Q: What surface of the target does this nanobody cover?

A: It covers a mostly helical face of a UBN2 domain-containing protein from Hibiscus trionum, where hydrophobic side chains lie among several acidic ones.

Q: Here is the target: MSSCKDAKEVWDKLEVTYEGTNEVNETKIGLLNLKYENFKMEPDEDVTNMFDRFSTITNELKGYGEIISEDKLVRKLLYSLPESWDSKKTAIIEAKNLKTLKLDELMGSLLTLEIMKK

And here is the starting nanobody: QVQLQESGGGLVQAGGSLRLSCAGSGRGLTFKVVAWFRQAPGKEREFVSSIMLTDGIIVYRDSVKGRFTIARDNAANAVYLQMNSLKPEDTAVYYCAASFKGLNRYYWGQGTQVTVSS

Backbone model:
């Protein structure tokens, strides 16, 4: 059996084949959806770090063609906040129309509350 | 010791423009979030705009959308707020608030007065 004469060429071929298979892509999408469904703000995490982690998941899903509507993203983020945010969630819901609330508006409200420490 | 300094405030006629700048004094610090707030006499401090430097997310309060632009000045290690089409209701002391990568708190500037005459 002839040995591979170009290790880079072999690695490049394996990488393309592995990443291009339907089974590998379905596994990656499944893992990302699990991360999305289980997403919660971590203890003592600030709003920026939480949103960074959330955006990483949704951007990777988008890269696989899995687009989540903005209203679902807004609701998911709201329900990912811990109980310590319950009064702040209520204030946002009362002050905003959840049907039309945009993701950046939600983030601005969360940042405002965090920065003002009310 | 971390300090924030606002500059660029002043007196301007309605319809005019001003450019506010927020600069940090600490060596080796990288902005994580910069937000602008304003406070008119007898009113509570209110959110104006923010930028999350990690992913470039920008938020504006509705009343300033299309008139104000927040942006990073990489050359100056600063964030500016370009304020166009100014109105008398924009009269306030403007404060920047910021967090930095690796630090777990928010810092406030001392404020810069913006006065818009009719």
């Amino acid at each position: 059996m002839s040995s591979c004469k170009d290790a880079k060429e072999v690695w490049d071929k394996l990488e393309v084949t592995y990443e291009g298979t339907n089974e590998v892509n379905e596994t990656k999408i499944g893992l990302l959806n699990l991360k999305y469904e289980n997403f919660k703000m971590e203890p003592d995490e600030d709003v920026t770090n939480m949103f960074d982690r959330f955006s990483t998941i949704t951007n990777e899903l988008k890269g696989y063609g899995e687009i989540i509507s903005e209203d679902k993203l807004v609701r998911k983020l709201l329900y990912s906040l811990p109980e310590s945010w319950d009064s702040k969630k209520t204030a946002i819901i009362e002050a905003k129309n959840l049907k039309t609330l945009k993701l950046d508006e939600l983030m601005g409200s969360l940042l405002t509350l965090e920065i003002m420490k009310k | 010791q971390v300090q924030l300094q606002e500059s660029g405030g002043g007196l301007v006629q309605a319809g005019g423009s001003l450019r506010l700048s927020c600069a940090g004094s600490g060596r080796g610090l990288t902005f994580k979030v910069v937000a602008w707030f304003r406070q008119a006499p007898g009113k509570e401090r209110e959110f104006v705009s923010s930028i999350m430097l990690t992913d470039g997310i920008i938020v504006y309060r509705d009343s300033v959308k299309g008139r104000f632009t927040i942006a990073r000045d990489n050359a100056a290690n600063a964030v500016y707020l370009q304020m166009n089409s100014l109105k008398p209701e924009d009269t306030a002391v403007y404060y920047c608030a910021a967090s930095f990568k690796g630090l777990n708190r928010y810092y406030w500037g001392q404020g810069t007065q913006v006065t818009v005459s009719s």

How should I read the trials?

A: Structures and effects on binding alike are computed, not measured, and reflect how a structure prediction model rates the interface. Each trial makes one or two replacements in the template, meaning the best design so far, and is compared with it. Numbering runs sequentially along each chain rather than following an antibody scheme.

Q: What does p.Tyr106Met do in the binder's CDR3 loop?

A: It is predicted to destabilize the complex severely. Tyr106 lies against target Glu114 and Ile115 and hydrogen-bonds to Glu114. Methionine has neither ring nor hydroxyl, which may explain the loss, but the variant cannot be placed reliably on the target.

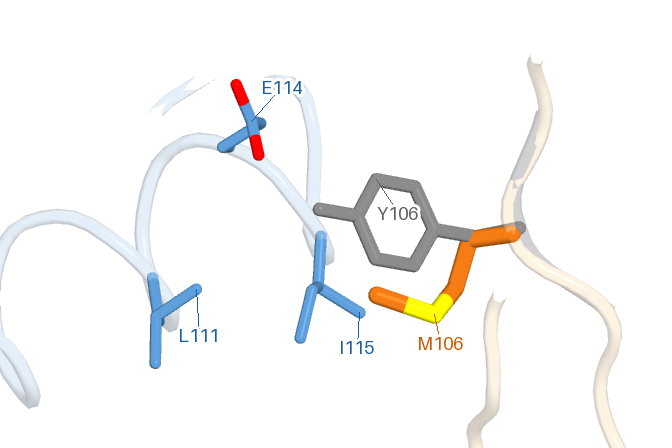
The p.Tyr106Met replacement is overlaid on the template's pose, with the old side chain gray, the new one orange, and target Leu111, Glu114 and Ile115 blue. Each close-up shows one of several predicted models, with close polar atoms joined by dashes; the text counts only contacts that most of the models share.

Q: And p.Lys32Leu, in CDR1?

A: That is predicted to be very damaging. Lys32 forms a salt bridge with target Asp46, hydrogen-bonds to Asn49 and rests on Thr48. Leucine's side chain can supply neither polar interaction, and no dependable binding arrangement emerges.

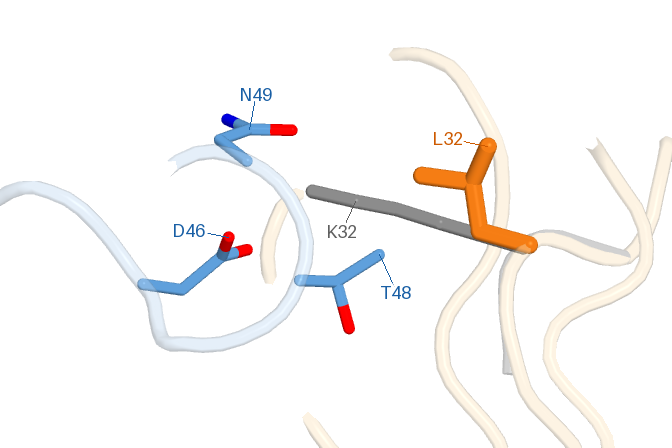
Here p.Lys32Leu is overlaid on the template's pose near target Asp46, Thr48 and Asn49.

Q: What about p.Val33Leu in CDR1 together with p.Tyr106Gly?

A: Strong destabilization is predicted. Val33 touches target Thr48 in the template, and glycine removes the whole tyrosine side chain from beside Glu114 and Ile115. The variant's placement is uncertain, and the two effects cannot be separated.

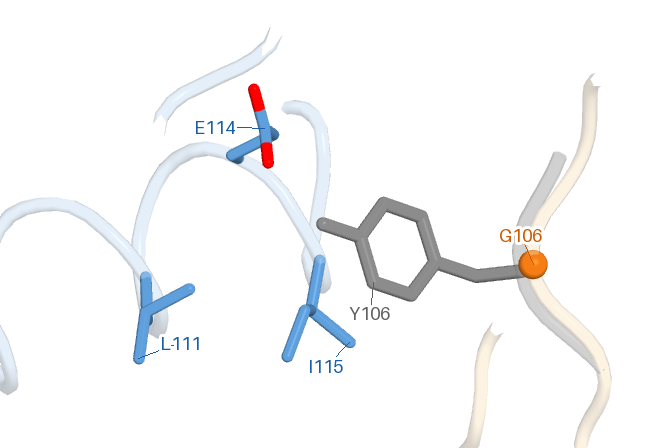
The template's pose carries p.Tyr106Gly beside target Leu111, Glu114 and Ile115.

Q: How does p.Val59Arg fare in CDR2?

A: It is predicted to be highly damaging. Val59 sits against target Asp104 and Gly108. Arginine might seem suited to an acidic neighbour, but may be too long for this close approach. Its own contacts cannot be modelled with confidence.

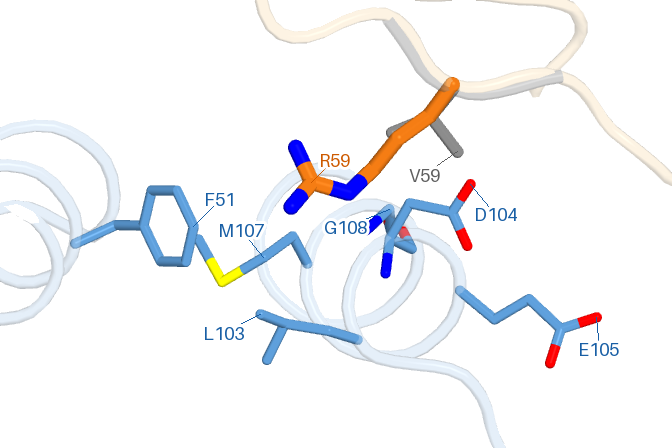
An overlay on the template's pose shows p.Val59Arg near target Asp104, Glu105, Met107 and Gly108.

Q: And p.Val59Thr?

A: This too is predicted to destabilize the complex greatly, leaving no trustworthy pose. Threonine has nearly valine's shape, with a hydroxyl for one methyl, so the spot against target Asp104 and Gly108 seems to prefer a nonpolar group.

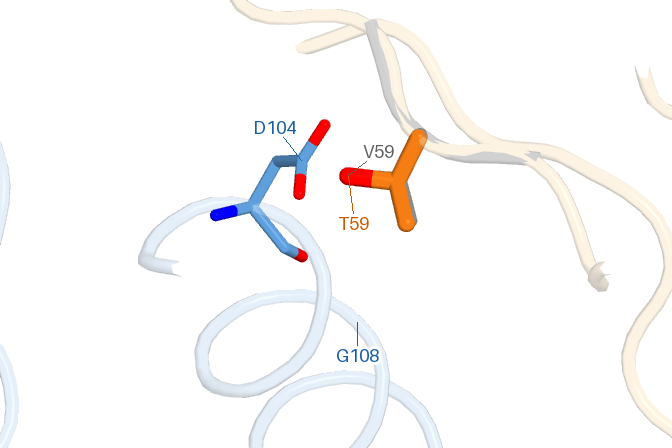
Target Asp104 and Gly108 appear with p.Val59Thr, superimposed on the template's pose.

Q: What comes of p.Ala35Leu in CDR1 with p.Asp55Lys in CDR2?

A: The pair is predicted to be tolerated, without gain, so the template stays. Alanine at 35 grazes target Ile115, and leucine only grazes that and Leu111. Lys55 turns a like-charge encounter with target Asp52 into a contact, but binder Val33 leaves Thr48, perhaps offsetting any benefit.

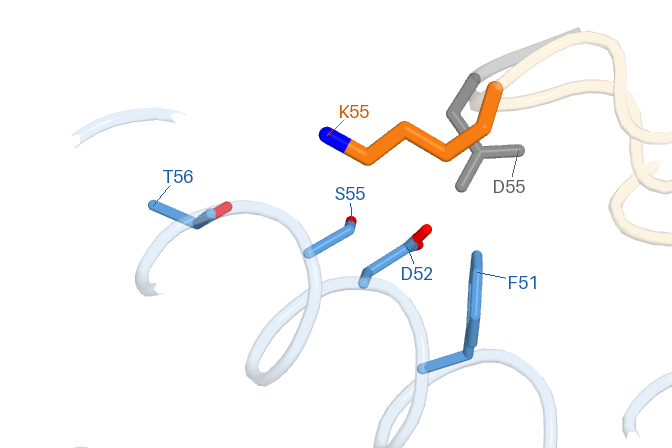
This view shows p.Asp55Lys with target Phe51, Asp52, Ser55 and Thr56.

Q: What about p.Thr54Phe and p.Ile57Leu, both in CDR2?

A: Together they are predicted to stabilize the complex greatly, and both enter the template. Phe54 rests on target Asp52, which threonine only brushes. Leu57 keeps isoleucine's contact with target Phe51 and also reaches Asp104 and Met107. Binder Asp55 moves from Asp52's like charge to Phe51. Fuller packing and less repulsion are plausible causes, though this trial isolates neither replacement.

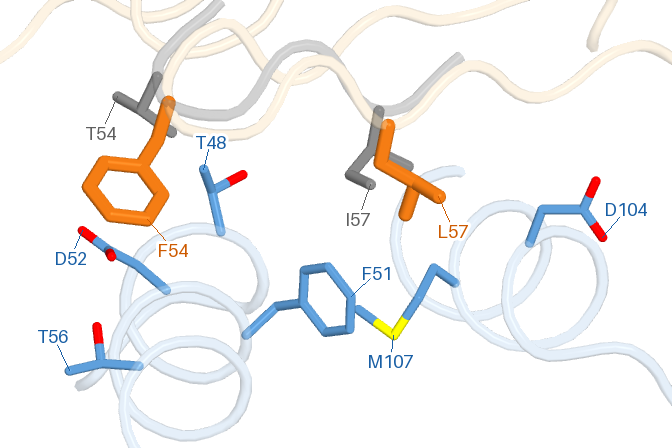
Both p.Ile57Leu and p.Thr54Phe appear with target Phe51, Asp52, Asp104 and Met107.

Q: On that template, what does p.Lys32Tyr do?

A: It is predicted to be damaging. Tyrosine retains target Thr48 and hydrogen-bonds to Asn49 and Asp52, while binder Phe54 and Tyr106 gain contacts. Yet the salt bridge to Asp46 disappears, suggesting that the charge is worth more than these additions.

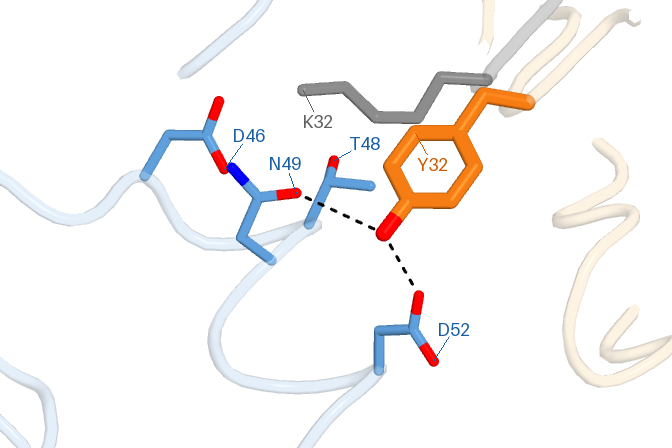
Target Asp46, Thr48, Asn49 and Asp52 are drawn around p.Lys32Tyr.

Q: And p.Lys32Leu in this background?

A: Severe destabilization is again predicted, with no reliable pose. The altered CDR2 apparently cannot make up for losing lysine's links to target Asp46 and Asn49.

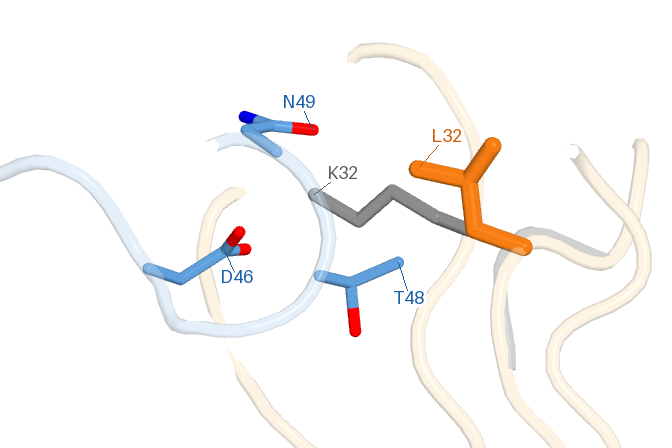
Laid onto the template's pose, p.Lys32Leu appears with target Asp46, Thr48 and Asn49.

Q: What happens with p.Ile58Gln in CDR2?

A: It is predicted to be neutral and is not kept. Either side chain only skims target Asp104, so this position probably contributes little. Binder Phe54 gains target Phe51 and Ser55, while binder Asp55 loses Phe51.

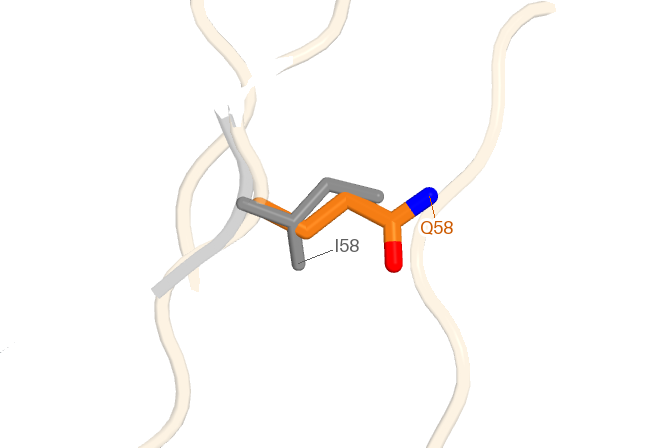
The view of p.Ile58Gln has no target residue near enough to draw.

Q: How about p.Leu103Glu in CDR3?

A: It is predicted to be advantageous and joins the template. Leucine has no consistent target contact, and glutamate merely brushes target Asp46. However, neighbouring binder Asn104 gains a hydrogen bond to the backbone of target Asp44. The benefit may be indirect, through how the loop sits.

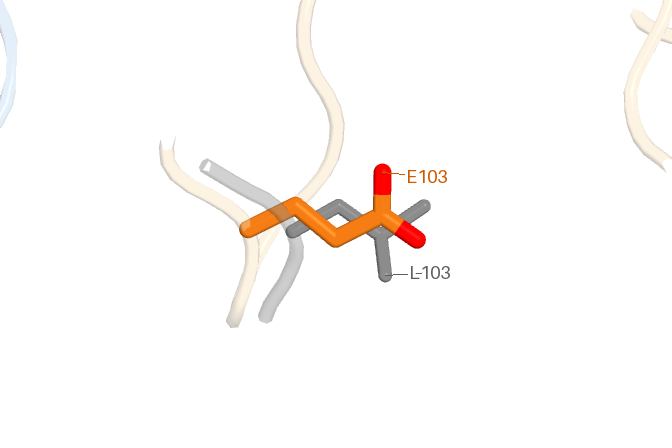
Here p.Leu103Glu is shown with no target residue within drawing range.

Q: What do p.Phe54Ser and p.Leu57Ile do together?

A: They are predicted to destabilize the complex sharply. Ser54 hydrogen-bonds to target Asp52 instead of lying against it. Ile57 gives up target Phe51 and Met107 and scarcely reaches Ser55. Binder Asp55 again approaches Asp52's like charge, and CDR1 loses contacts. The lost hydrophobic packing is a likely cause, though not an isolated one.

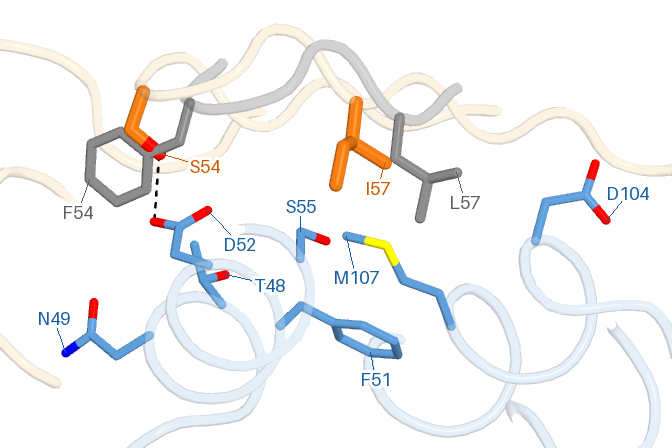
Target Phe51, Asp52, Ser55 and Met107 accompany p.Leu57Ile and p.Phe54Ser.

Q: And p.Val59Ala with p.Tyr106Phe?

A: The combination is predicted to be very damaging. Ala59 keeps target Asp104 but loses Gly108. Phe106 still lies on target Glu114 and Ile115, but lacks the hydrogen bond to Glu114 and the contact with Lys118. The binder also shifts, and either trimmed side chain could be responsible.

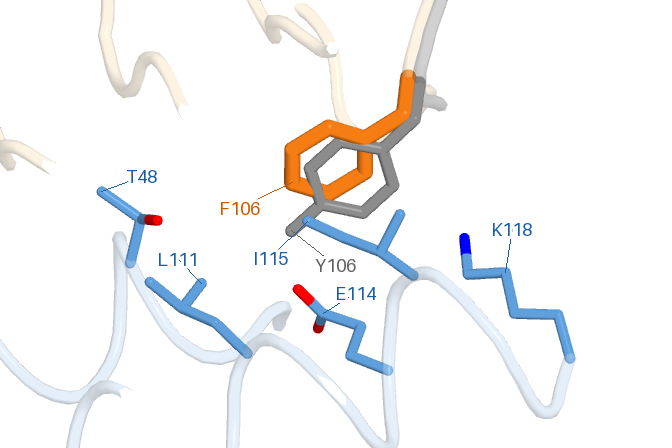
This close-up shows p.Tyr106Phe with target Leu111, Glu114, Ile115 and Lys118.

Q: What about p.Ser50Tyr and p.Asp55Asn in CDR2?

A: A large destabilization is predicted. Serine hardly reaches target Leu111, whereas Tyr50 presses on Leu111 and Gly108 and hydrogen-bonds to the latter's backbone. But Asn55 loses the hydrogen bond to target Ser55 and most contact with Phe51, and binder Val33 leaves Thr48 and Leu111. The bulky tyrosine may gain its contacts at its neighbours' expense, or the asparagine may be at fault.

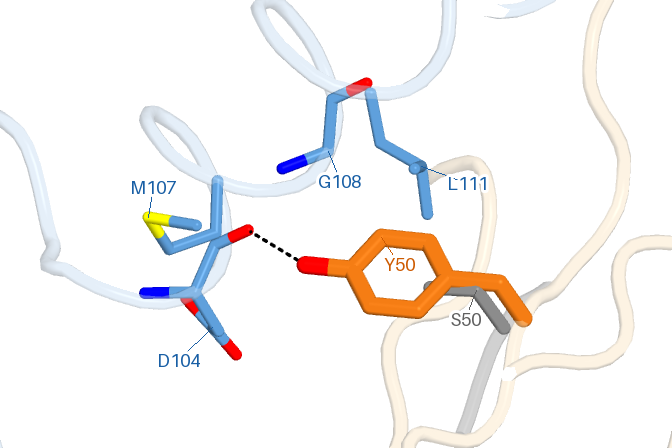
Target Asp104, Met107, Gly108 and Leu111 are shown around p.Ser50Tyr.

Q: How do p.Met52Tyr and p.Phe54Ser fare in the same loop?

A: They are predicted to be severely damaging. Met52 touches target Thr48, Phe51, Met107 and Leu111, while tyrosine loses Met107 and Leu111. Ser54 again trades packing for a hydrogen bond to Asp52. Tyrosine's hydroxyl may suit the hydrophobic patch poorly, but serine could share the blame.

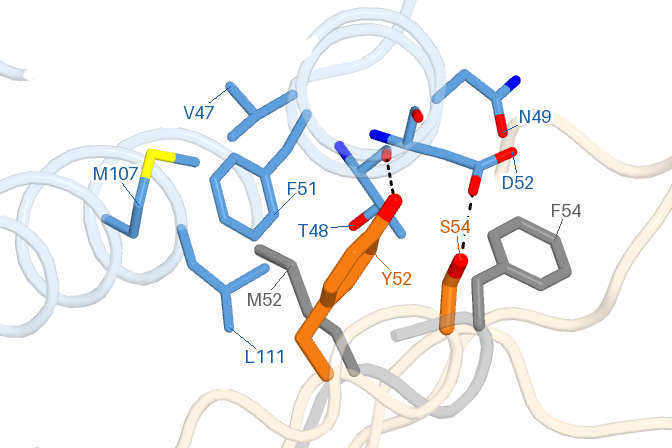
Both p.Met52Tyr and p.Phe54Ser are drawn with target Thr48, Phe51, Asp52, Met107 and Leu111.

Q: What does p.Phe54Asn do alone?

A: It is predicted to be tolerated, leaving the template unchanged. A hydrogen bond to target Asp52 takes the place of ring packing. Binder Asp55 nears Asp52 and loses its bond to target Ser55, with little net effect. Position 54 thus seems not to need a ring, which hints that Leu57 matters more in the earlier pairs.

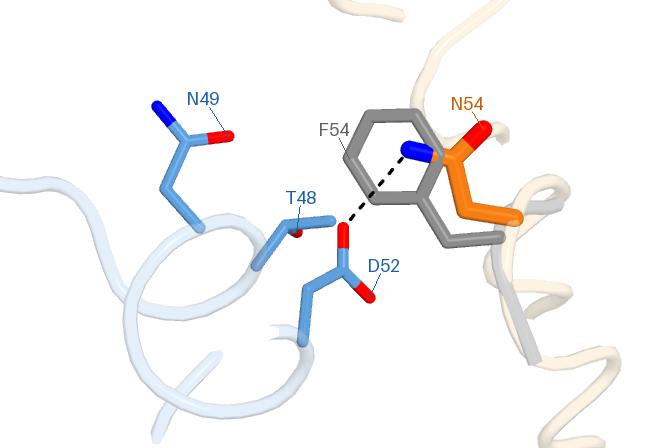
Here p.Phe54Asn appears beside target Thr48, Asn49 and Asp52.

Q: And p.Met52Phe?

A: It is predicted to stabilize the complex and is carried forward. Phenylalanine meets the same target residues as methionine: Thr48, Phe51, Met107 and Leu111. A rigid, nonpolar ring may fill that patch better. Binder Ala97 also gains target Ile115 and Tyr106 gains Leu111, although Lys32 loses some contact with Asn49.

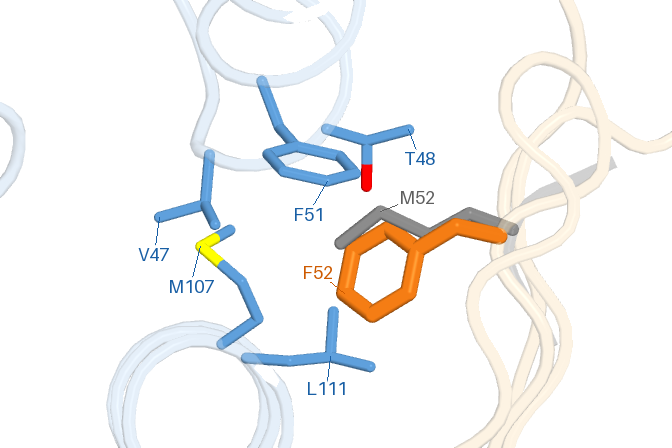
Target Thr48, Phe51, Met107 and Leu111 are drawn with p.Met52Phe.

Q: What about p.Val59Ile?

A: That is predicted to be damaging, so valine stays. Isoleucine keeps target Asp104 and Gly108 and adds Met107. However, binder Phe52 loses Met107, and binder Asp55 loses Phe51 and its hydrogen bond to target Ser55. The extra carbon may crowd an already fitted surface.

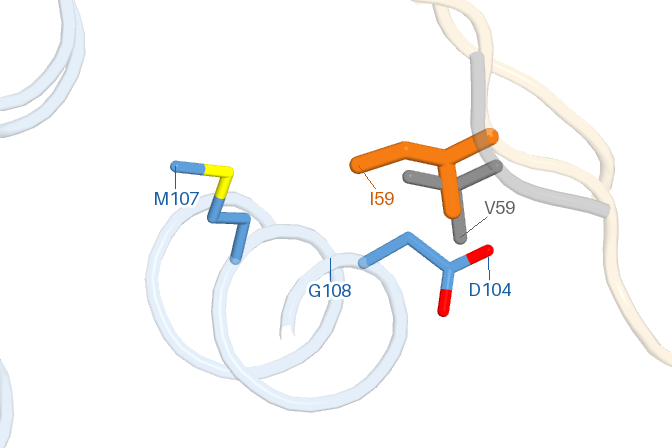
This view shows p.Val59Ile with target Asp104, Met107 and Gly108.

Q: Which design comes out best overall?

A: The one carrying p.Met52Phe, p.Thr54Phe, p.Ile57Leu and p.Leu103Glu. It is predicted to form a much more stable complex than the starting nanobody, and its interface is modelled with confidence.

Its sequence is: QVQLQESGGGLVQAGGSLRLSCAGSGRGLTFKVVAWFRQAPGKEREFVSSIFLFDGLIVYRDSVKGRFTIARDNAANAVYLQMNSLKPEDTAVYYCAASFKGENRYYWGQGTQVTVSS

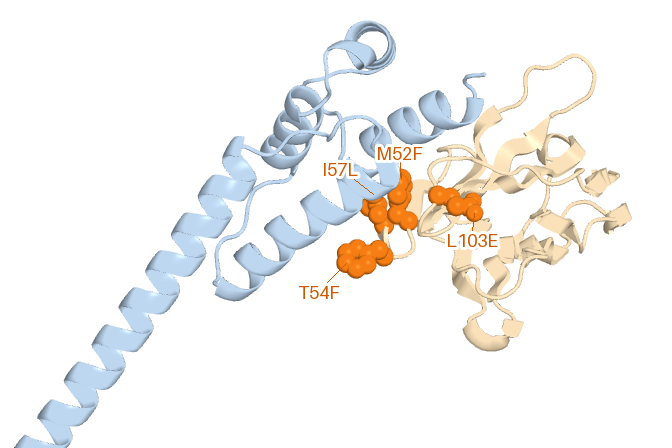
The whole final complex has the target pale blue, the binder pale orange, and side chains that differ from the start as orange spheres.

Q: So what does this target want from a binder?

A: The predictions favor nonpolar cover for target Phe51, Met107 and Leu111, supplied by binder Phe52 and Leu57. Beside them they favor valine at 59 over larger or more polar alternatives. Framework Phe37 and Trp108 cover target Ile115 and Met116, though no trial tests them.

At the acidic residues, they favor a positive Lys32 facing target Asp46, and Tyr106 offering both ring and hydroxyl to Glu114. Glutamate is preferred to leucine at binder position 103, while 54 accepts phenylalanine or asparagine and 58 accepts isoleucine or glutamine.

They argue against removing the charge at 32 or the tyrosine at 106. Tyrosine at 50 or 52 and serine at 54 also look risky, although each appears only in paired replacements. Above all, they disfavor new contacts that come at the cost of established ones.